User: Which surface of the target does this minibinder cover? The target is a helix-turn-helix domain-containing protein from Oenococcus oeni.

Target: MNSLSETVISNIKKALKENNMSQAELGRRIHAARSTVTHWLDGTNGIRQDKLEEIAKVLHRDISWFFIDENEKHIKQQKLNHNQILLAMSLDSDATKEEVDEAIRYVKYMHAKRLESNEHTGEN

Starting binder: SFRERLERFAAAAERLSEREKRRGVEEILRELGEGNPSWSEIVLAFEVVARAYRSLYLKTRGTAAGEFYLRKARFFREVARRLAEDQ

This is the structural model for those sequences.
């Protein structure tokens, strides 16, 4: 498991390749020196939130995409079973009231379902 | 027991690396999905996860990674708070 910063760097490099864009071109579009981009992508310097927002716009990606590694992307794209849904919510959720409400409903539903299953006397 | 594992993770958190904290959070969330924890264990798990994300945030302040961790800490703290009120 990579650090979160390593995941962000890897995803920027992937999106650059997919957009056929060099690091120099990225720098021009976001008004950052080539050396600044180089030090972001070699891990020397952390990337500020506002700069990642600019990078995301230029590379045509939602900002959240940069925080999700390849394994986690597959989890989000698949129909999820019971045990994977909490993991998927942890990858995307923004702490809005609506997202918190959805998480609460899911937890209550699954807890009640487990209690119902434990009370059964036969196979289902 | 799951409660004991949660308490051990919480007690060790300051000494864990970023990788170890992230792995521990992933394991906790998986056990919530696969196991049959009591309501109090569910609330505790979300509280422990929120604290882990806040710890990750504090070490990464000023970066996009830090902002991501802060959002996750707030999300899980609010979920835990709401679930605790529903007991």
């Amino acid at each position: 498991m990579n650090s979160l910063s390593e995941t962000v760097i890897s995803n920027i490099k992937k999106a650059l390749k997919e957009n056929n864009m060099s690091q120099a071109e990225l720098g021009r579009r976001i008004h950052a020196a080539r050396s600044t981009v180089t030090h972001w992508l070699d891990g020397t310097n952390g990337i500020r939130q506002d700069k990642l927002e600019e990078i995301a716009k230029v590379l045509h990606r939602d900002i959240s995409w940069f925080f999700i590694d390849e394994n986690e992307k597959h989890i989000k794209q698949q129909k999820l079973n019971h045990n994977q849904i909490l993991l998927a919510m942890s990858l995307d959720s923004d702490a809005t009231k609506e997202e918190v409400d959805e998480a609460i409903r899911y937890v209550k539903y699954m807890h009640a379902k487990r209690l119902e299953s434990n009370e059964h006397t036969g196979e289902n | 027991s799951f409660r004991e594992r949660l308490e051990r993770f919480a007690a060790a958190a300051e000494r864990l690396s970023e990788r170890e904290k992230r792995r521990g959070v992933e394991e906790i969330l998986r056990e919530l999905g696969e196991g049959n924890p009591s309501w109090s264990e569910i609330v505790l798990a979300f509280e422990v996860v929120a604290r882990a994300y806040r710890s990750l945030y504090l070490k990464t302040r000023g970066t996009a990674a830090g902002e991501f961790y802060l959002r996750k800490a707030r999300f899980f703290r609010e979920v835990a708070r709401r679930l605790a009120e529903d007991q």

Expert: It covers the target's N-terminus around Leu4, a patch including Ile47, Leu52 and Phe67, and a stretch of helix and loop from about Asn83 to Arg114. The 87-residue binder uses helices 2, 3 and 4 and their connecting loops. All structures and shifts in binding here come from computation, not measurement.

User: What happens with Phe46Met and Phe75Asp together?

Expert: Binder Phe46, in helix 3, touches target Leu86 and Val107, while Phe75, in helix 4, lies against target Ser93, Ala95, Glu99, Val100 and Ala103. The mutant ranks far worse than the start and cannot be placed reliably. A carboxylate may suit that largely nonpolar patch poorly, but the effects of the two changes cannot be separated.

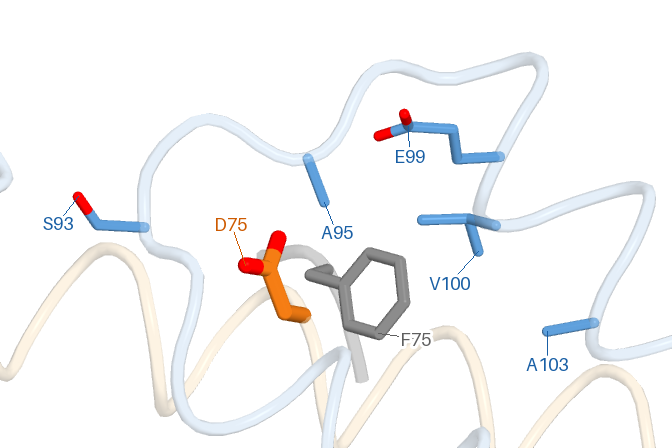
Phe75Asp beside target Ala95, Glu99, Val100 and Ala103, with the old side chain gray, the new one orange and target residues blue. The close-ups each come from a single predicted structure, whose polar contacts are dashed; the discussion ignores those that don't recur across predictions.

User: And Glu34Ile?

Expert: Glu34, at the end of binder helix 2, rests against target Asn83. Predicted affinity is far lower, and no dependable binding arrangement emerges. Isoleucine may be a poor partner for that polar amide.

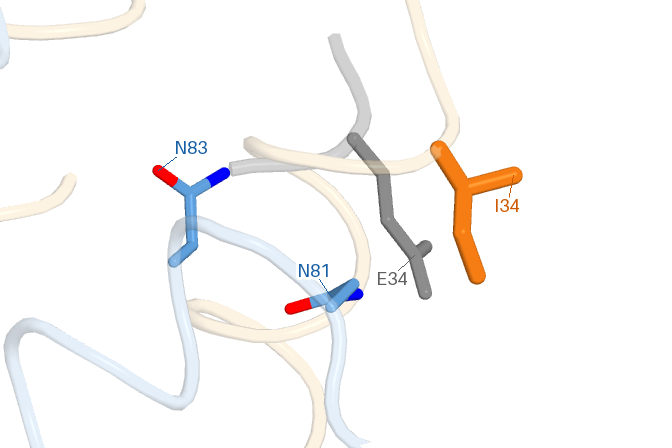
Glu34Ile near target Asn81 and Asn83.

User: What about Ala64Ile?

Expert: Ala64 opens binder helix 4, touching target Leu52 and Phe67 and making a backbone-to-backbone hydrogen bond with target Ile47. This mutant comes out far behind in the prediction. Its placement is uncertain, but branching so near the backbone could crowd that close approach.

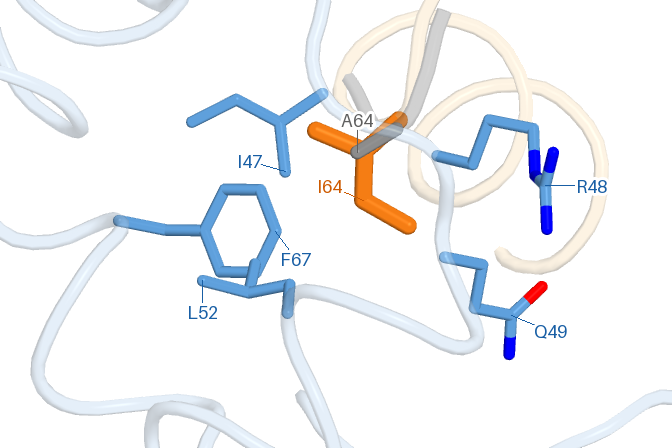
Ala64Ile with target Ile47, Leu52 and Phe67.

User: How does Gly33Asn fare?

Expert: Gly33, in binder helix 2, hydrogen-bonds through its backbone to target Arg114. The mutant ranks better and becomes the working design. Asn33 keeps that bond, adds one to target Tyr106 and touches target Leu86. Binder Leu29 and Val79 also gain contact with target Leu86 and Val100, respectively. The benefit plausibly comes from reaching surface that glycine leaves uncovered.

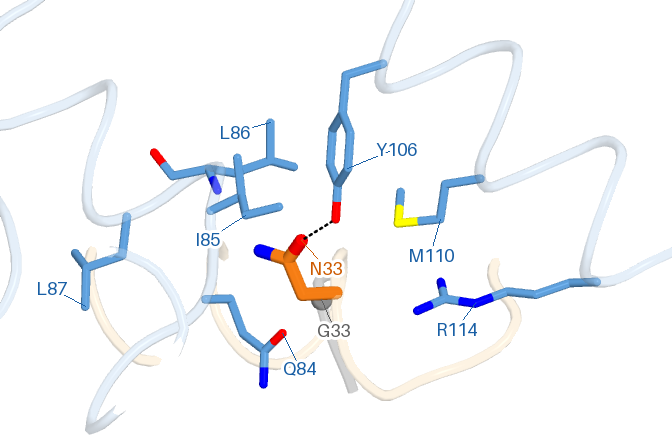
Gly33Asn among target Leu86, Tyr106, Met110 and Arg114.

User: With Asn33 in place, what does Arg74Gln do?

Expert: Arg74, in binder helix 4, only grazes target Ala95. The ranking is about the same, so the change is not kept. Glutamine is just as peripheral, suggesting that little depends on this charge.

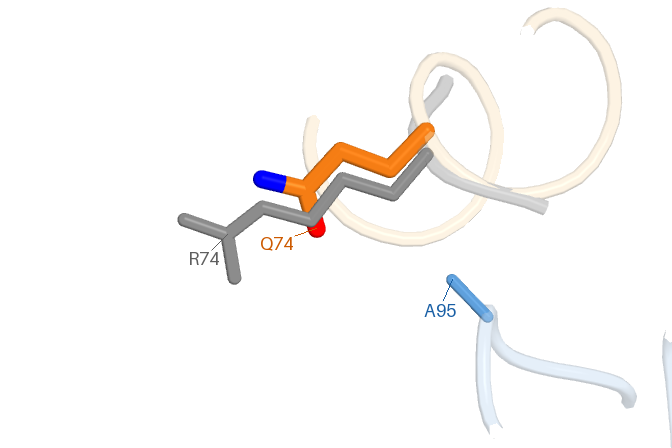
Arg74Gln beside target Ala95.

User: And Glu18Asn?

Expert: Glu18, in binder helix 2, touches target Ser3 and hydrogen-bonds to the backbone of target Leu4. The mutant ranks far worse, with no reliable placement. Shorter, neutral asparagine probably cannot replace a carboxylate at the start of a target helix, where backbone NH groups are exposed.

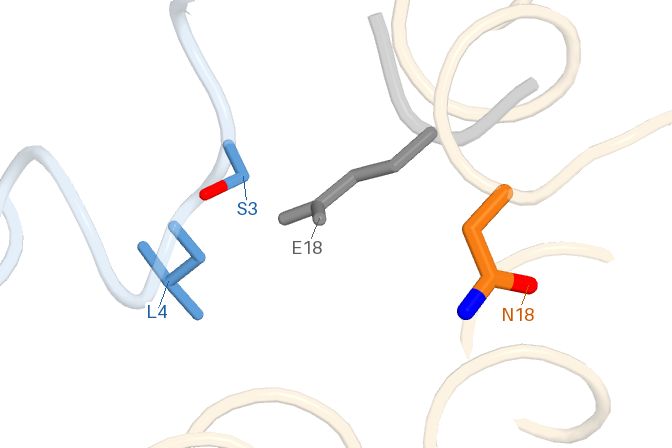
Glu18Asn next to target Ser3 and Leu4.

User: What does Pro37Gln do?

Expert: Pro37, in a binder loop, brushes target His111 and Arg114. Predicted affinity is essentially unchanged, and proline stays. Glutamine skims the same residues. Binder Leu29, Ile42 and Val79 lose some nonpolar contact, apparently at little cost.

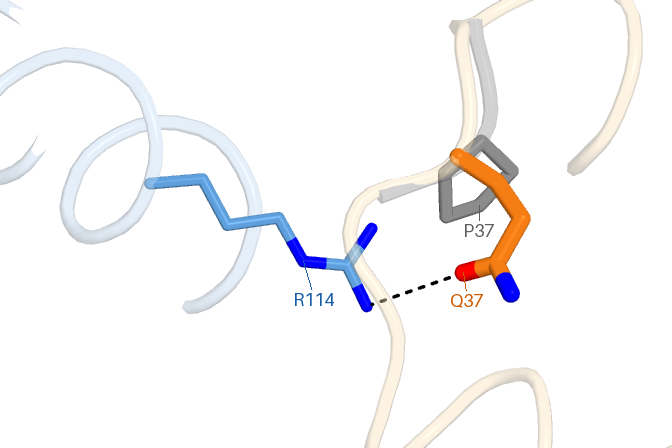
Pro37Gln near target Arg114.

User: How about Arg23Ala with Ala64Pro?

Expert: Arg23, in binder helix 2, lightly touches target Met1, while binder Ala64 bonds to target Ile47 beside Leu52 and Phe67. The pair comes out far behind in the prediction and yields no trustworthy complex. Proline lacks the backbone NH that the bond probably needs, though this mutant alone cannot assign blame.

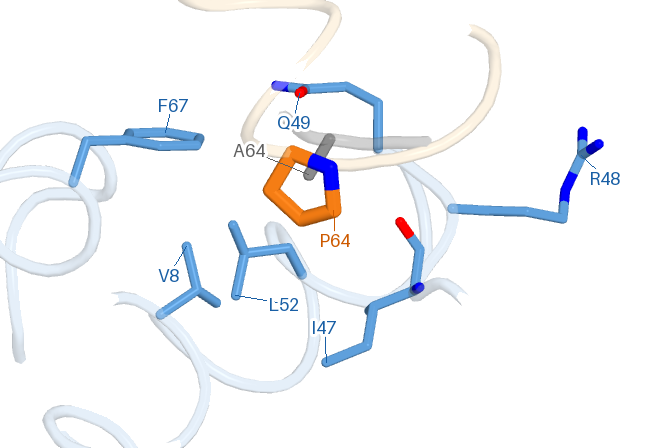
Ala64Pro, laid onto the earlier design's pose, near target Ile47, Leu52 and Phe67.

User: And Arg71Lys?

Expert: Arg71, in binder helix 4, forms a salt bridge with target Asp94. The mutant ranks about level and is not carried forward. Lysine makes only glancing contact with target Gln49, Ser93 and Ala95, so the bridge seems dispensable.

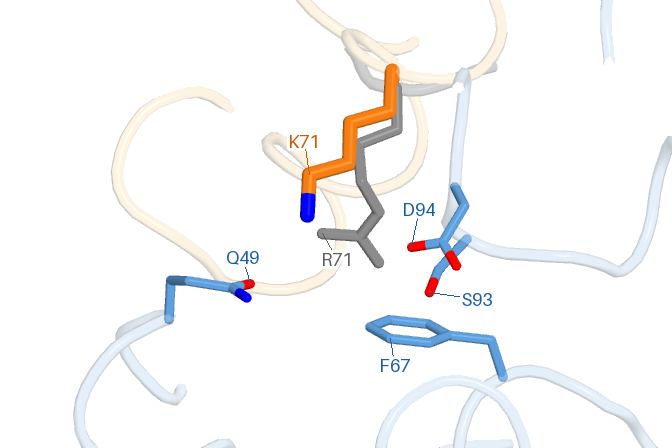
Arg71Lys with target Gln49, Ser93 and Asp94.

User: What about Lys72Leu?

Expert: Lys72, in binder helix 4, touches target Ser90 and hydrogen-bonds to the backbone of target Ser93. Predicted affinity is lower. Leucine meets target Gln84 instead, and contacts shift along binder helix 2, which gains target Leu80 while its Leu29 loses target Leu86 and Leu87. Lysine's amine likely helps hold the target loop in a way a hydrocarbon cannot.

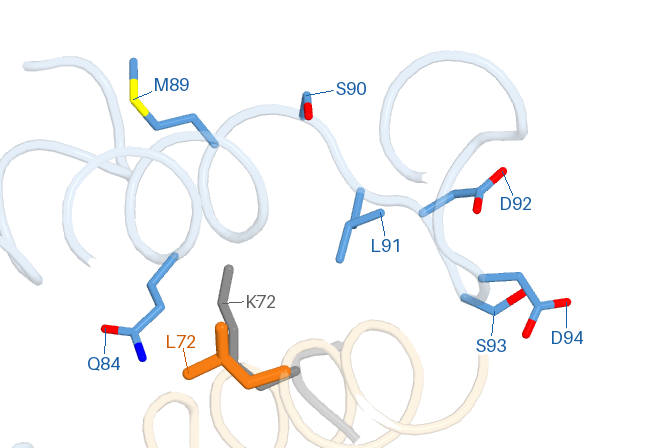
Lys72Leu with target Gln84, Ser90 and Ser93.

User: How does Ala64Phe compare?

Expert: Binder Ala64 sits against target Leu52 and Phe67, bonded to the Ile47 backbone. The mutant ranks worse. Phenylalanine keeps those interactions and also reaches target Leu4, Ser5, Val8 and Gln49, but binder Ala65 loses target Leu4 and binder Leu29 loses target Leu86. The ring may gain its contacts at its neighbours' expense.

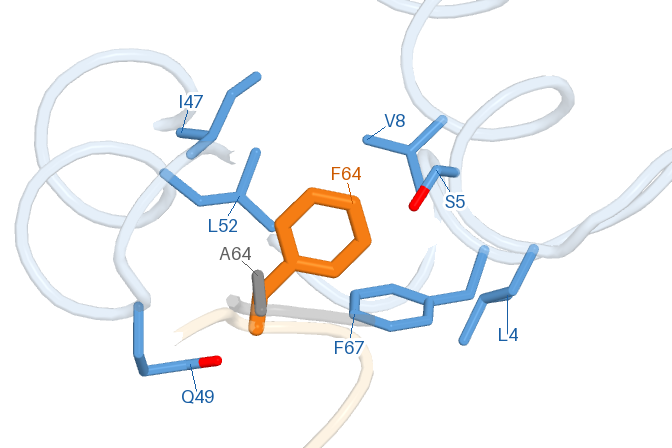
Ala64Phe among target Leu4, Val8, Ile47, Leu52 and Phe67.

User: And Ala64Pro by itself?

Expert: It replaces the same alanine, with its backbone bond to target Ile47, and comes out behind in the prediction. Proline still touches target Leu52 and Phe67, but the bond is gone, a likely cause, and binder helix 2 loses contacts with target Met1 and Ser3. The drop is smaller than with Arg23Ala included, suggesting that change adds a cost in the pair.

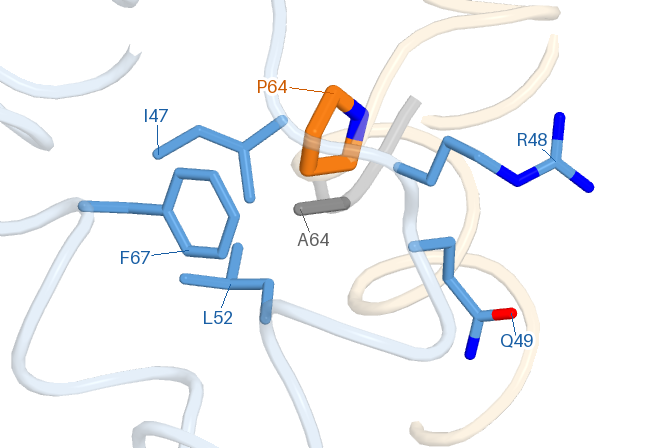
Ala64Pro beside target Ile47, Leu52 and Phe67.

User: What does Ala52Ile do?

Expert: Ala52, in binder helix 3, has no lasting contact with the target. The ranking hardly moves, and alanine is retained. Isoleucine finds no partner either, presumably because it is too far away.

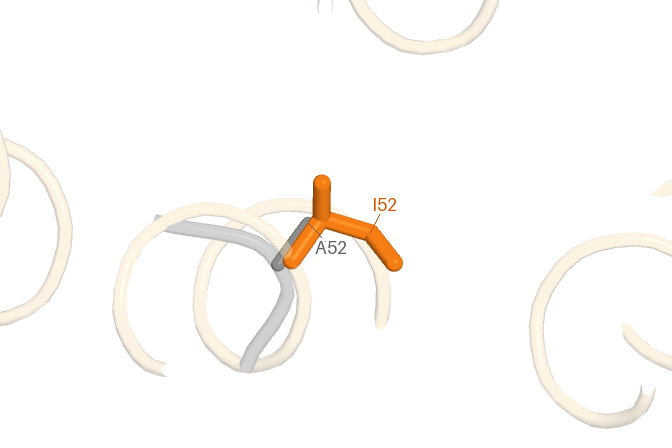
Ala52Ile, with no target residue close enough to draw.

User: And Arg22Thr?

Expert: Arg22, in binder helix 2, touches target Met1, bonds to the target's Asn2 backbone and forms a salt bridge with target Glu72. Predicted affinity stays about the same, so the working design stands. Threonine keeps only Met1, and binder Asn33 loses its bond to target Tyr106. A new salt bridge from binder Arg19 to target Glu6 may offset the losses.

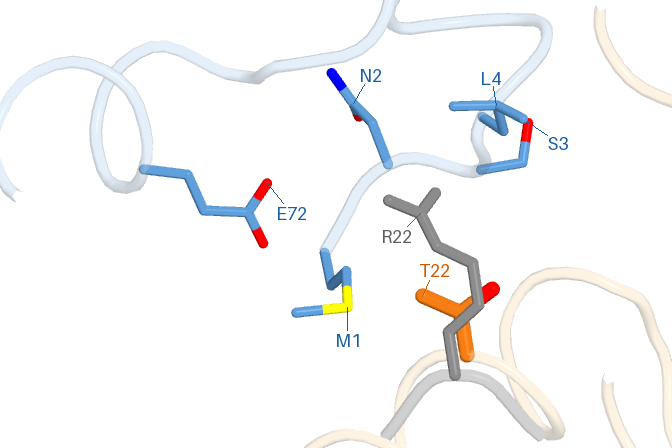
Arg22Thr near target Met1, Asn2 and Glu72.

User: What about Ile42Thr?

Expert: Ile42, in binder helix 3, lies against target Val107 and His111. The mutant comes out roughly even in the prediction and is not adopted. Threonine just brushes Val107, suggesting that bulk here contributes little.

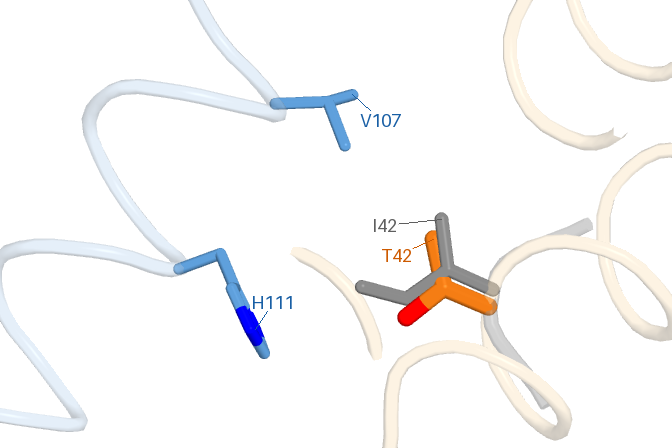
Ile42Thr beside target Val107 and His111.

User: How does Ala65Val fare?

Expert: Ala65, in binder helix 4, touches target Leu4. Predicted affinity is higher, and Val65 joins Asn33 in the working design. Valine contacts both target Leu4 and Ser5. A little more nonpolar bulk probably fits this spot more fully, even though some contacts lapse, including binder Phe46 with target Leu86 and binder Ala64 with target Phe67.

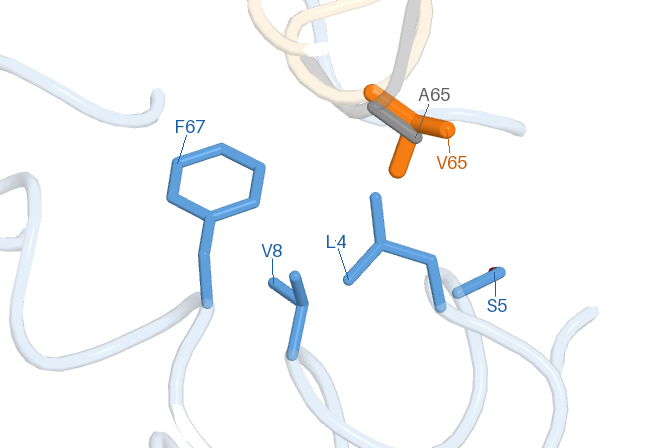
Ala65Val with target Leu4, Ser5, Val8 and Phe67.

User: From there, what about Ala64Pro with Val65Leu?

Expert: Binder Ala64 now bonds to target Ile47 and touches Leu52, while binder Val65 meets target Leu4 and Ser5. The mutant ranks far worse and has no convincing placement. Proline probably breaks the backbone bond again, and leucine's own effect is unknown.

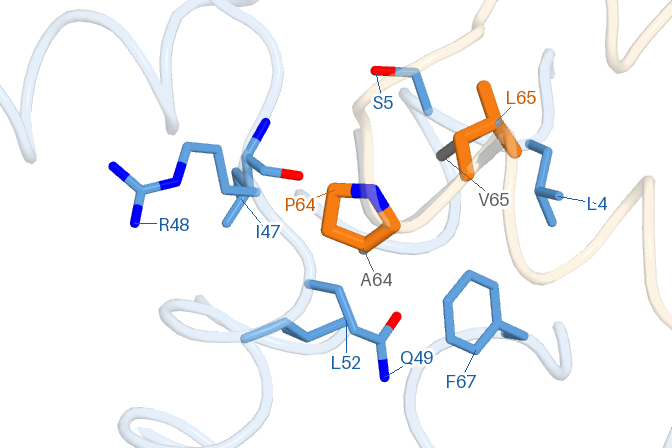
Ala64Pro and Val65Leu, laid onto the earlier design's pose, near target Leu4, Ser5, Ile47 and Leu52.

User: And Ala64Gly?

Expert: This removes the methyl group beside target Leu52, at the residue bonded to target Ile47. It comes out far behind in the prediction. Glycine keeps the bond but loses Leu52, while binder Val65 and Phe75 lose target Ser5 and Glu99, respectively. The bond alone seems insufficient: alanine probably both fills a small space and steadies the helix.

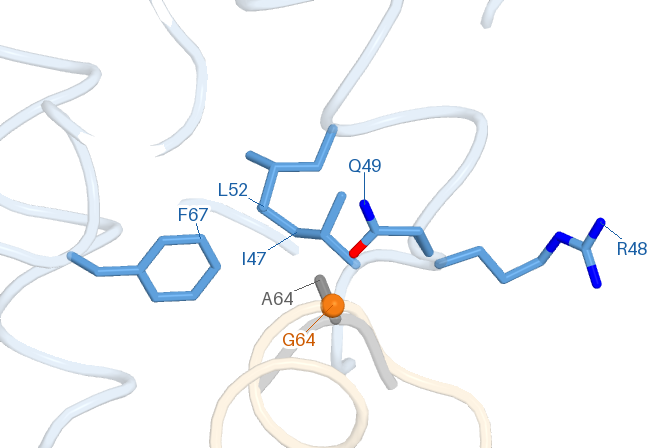
Ala64Gly next to target Ile47, Gln49 and Leu52.

User: What happens with Arg22Asn and Leu32Ile?

Expert: Both sit in binder helix 2. Arg22 touches target Met1 and Leu4 and bonds to the Asn2 backbone, while binder Leu32 touches target Leu86 and bonds through its backbone to target Arg114. The mutant ranks better, and both changes are kept. Asn22 bonds to the backbone of target Leu4, and Ile32 retains only the Arg114 bond. Binder Glu18 trades its Leu4 bond for hydrogen bonds to target Ser3 and Ser5. That rearranged network may explain the gain, but neither change can be credited alone.

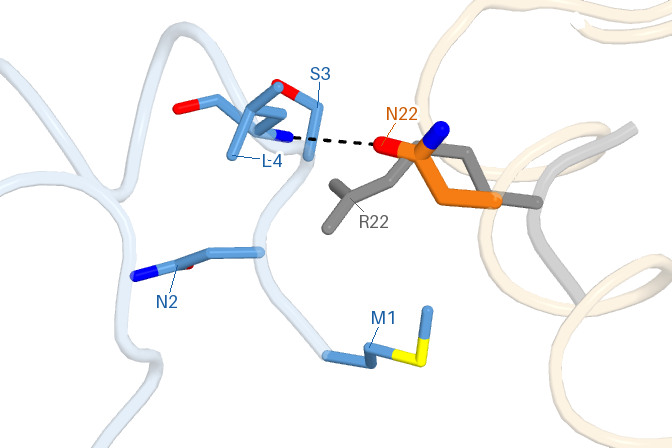
Arg22Asn beside target Met1, Asn2, Ser3 and Leu4.

User: Which design is best overall?

Expert: The one carrying Arg22Asn, Leu32Ile, Gly33Asn and Ala65Val. It ranks far better than the start, and its interface is predicted with confidence.

Final binder: SFRERLERFAAAAERLSEREKNRGVEEILREINEGNPSWSEIVLAFEVVARAYRSLYLKTRGTAVGEFYLRKARFFREVARRLAEDQ

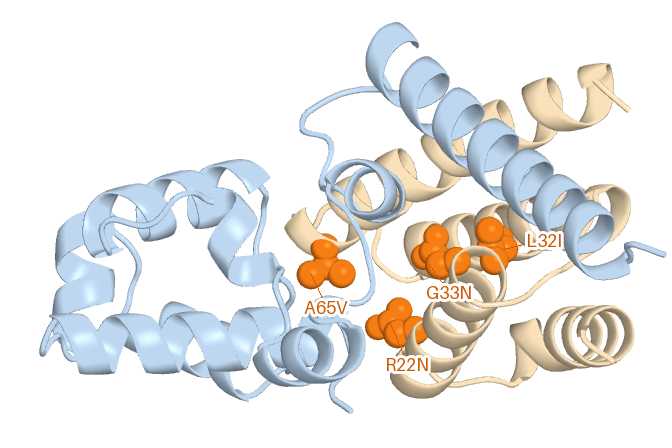
The whole final complex, with the target pale blue, the binder pale orange and side chains that differ from the start as orange spheres.

User: So what does this target want from a binder?

Expert: Near the target's N-terminus, the predictions favor glutamate at binder position 18 for hydrogen bonding, and valine over alanine at 65, against target Leu4 alongside binder Phe68 and Tyr69. At 64 they favor alanine, which combines a small side chain with a backbone bond to target Ile47.

Around target Tyr106 and Arg114, they favor asparagine at binder position 33, amid backbone bonds to Arg114. Binder Asn22 and Ile32 are favored as a pair, and lysine at 72 suits the backbone of the target's loop region. Binder Trp39, Phe46, Phe75, Val79 and Leu83 cover the nonpolar face of the target helix around Val100 to Val107, flanked by salt bridges from binder Arg82 and Asp86 to target Asp101 and Lys108, though none of these is changed alone.

The predictions argue against isoleucine, phenylalanine, proline or glycine at binder position 64, asparagine at 18, isoleucine at 34, leucine at 72, and Phe46Met with Phe75Asp. The substitutions at 37, 42, 52, 71 and 74 make little predicted difference. Overall, they favor side chains sized to their site and hydrogen bonds to the target's backbone over simply adding contact.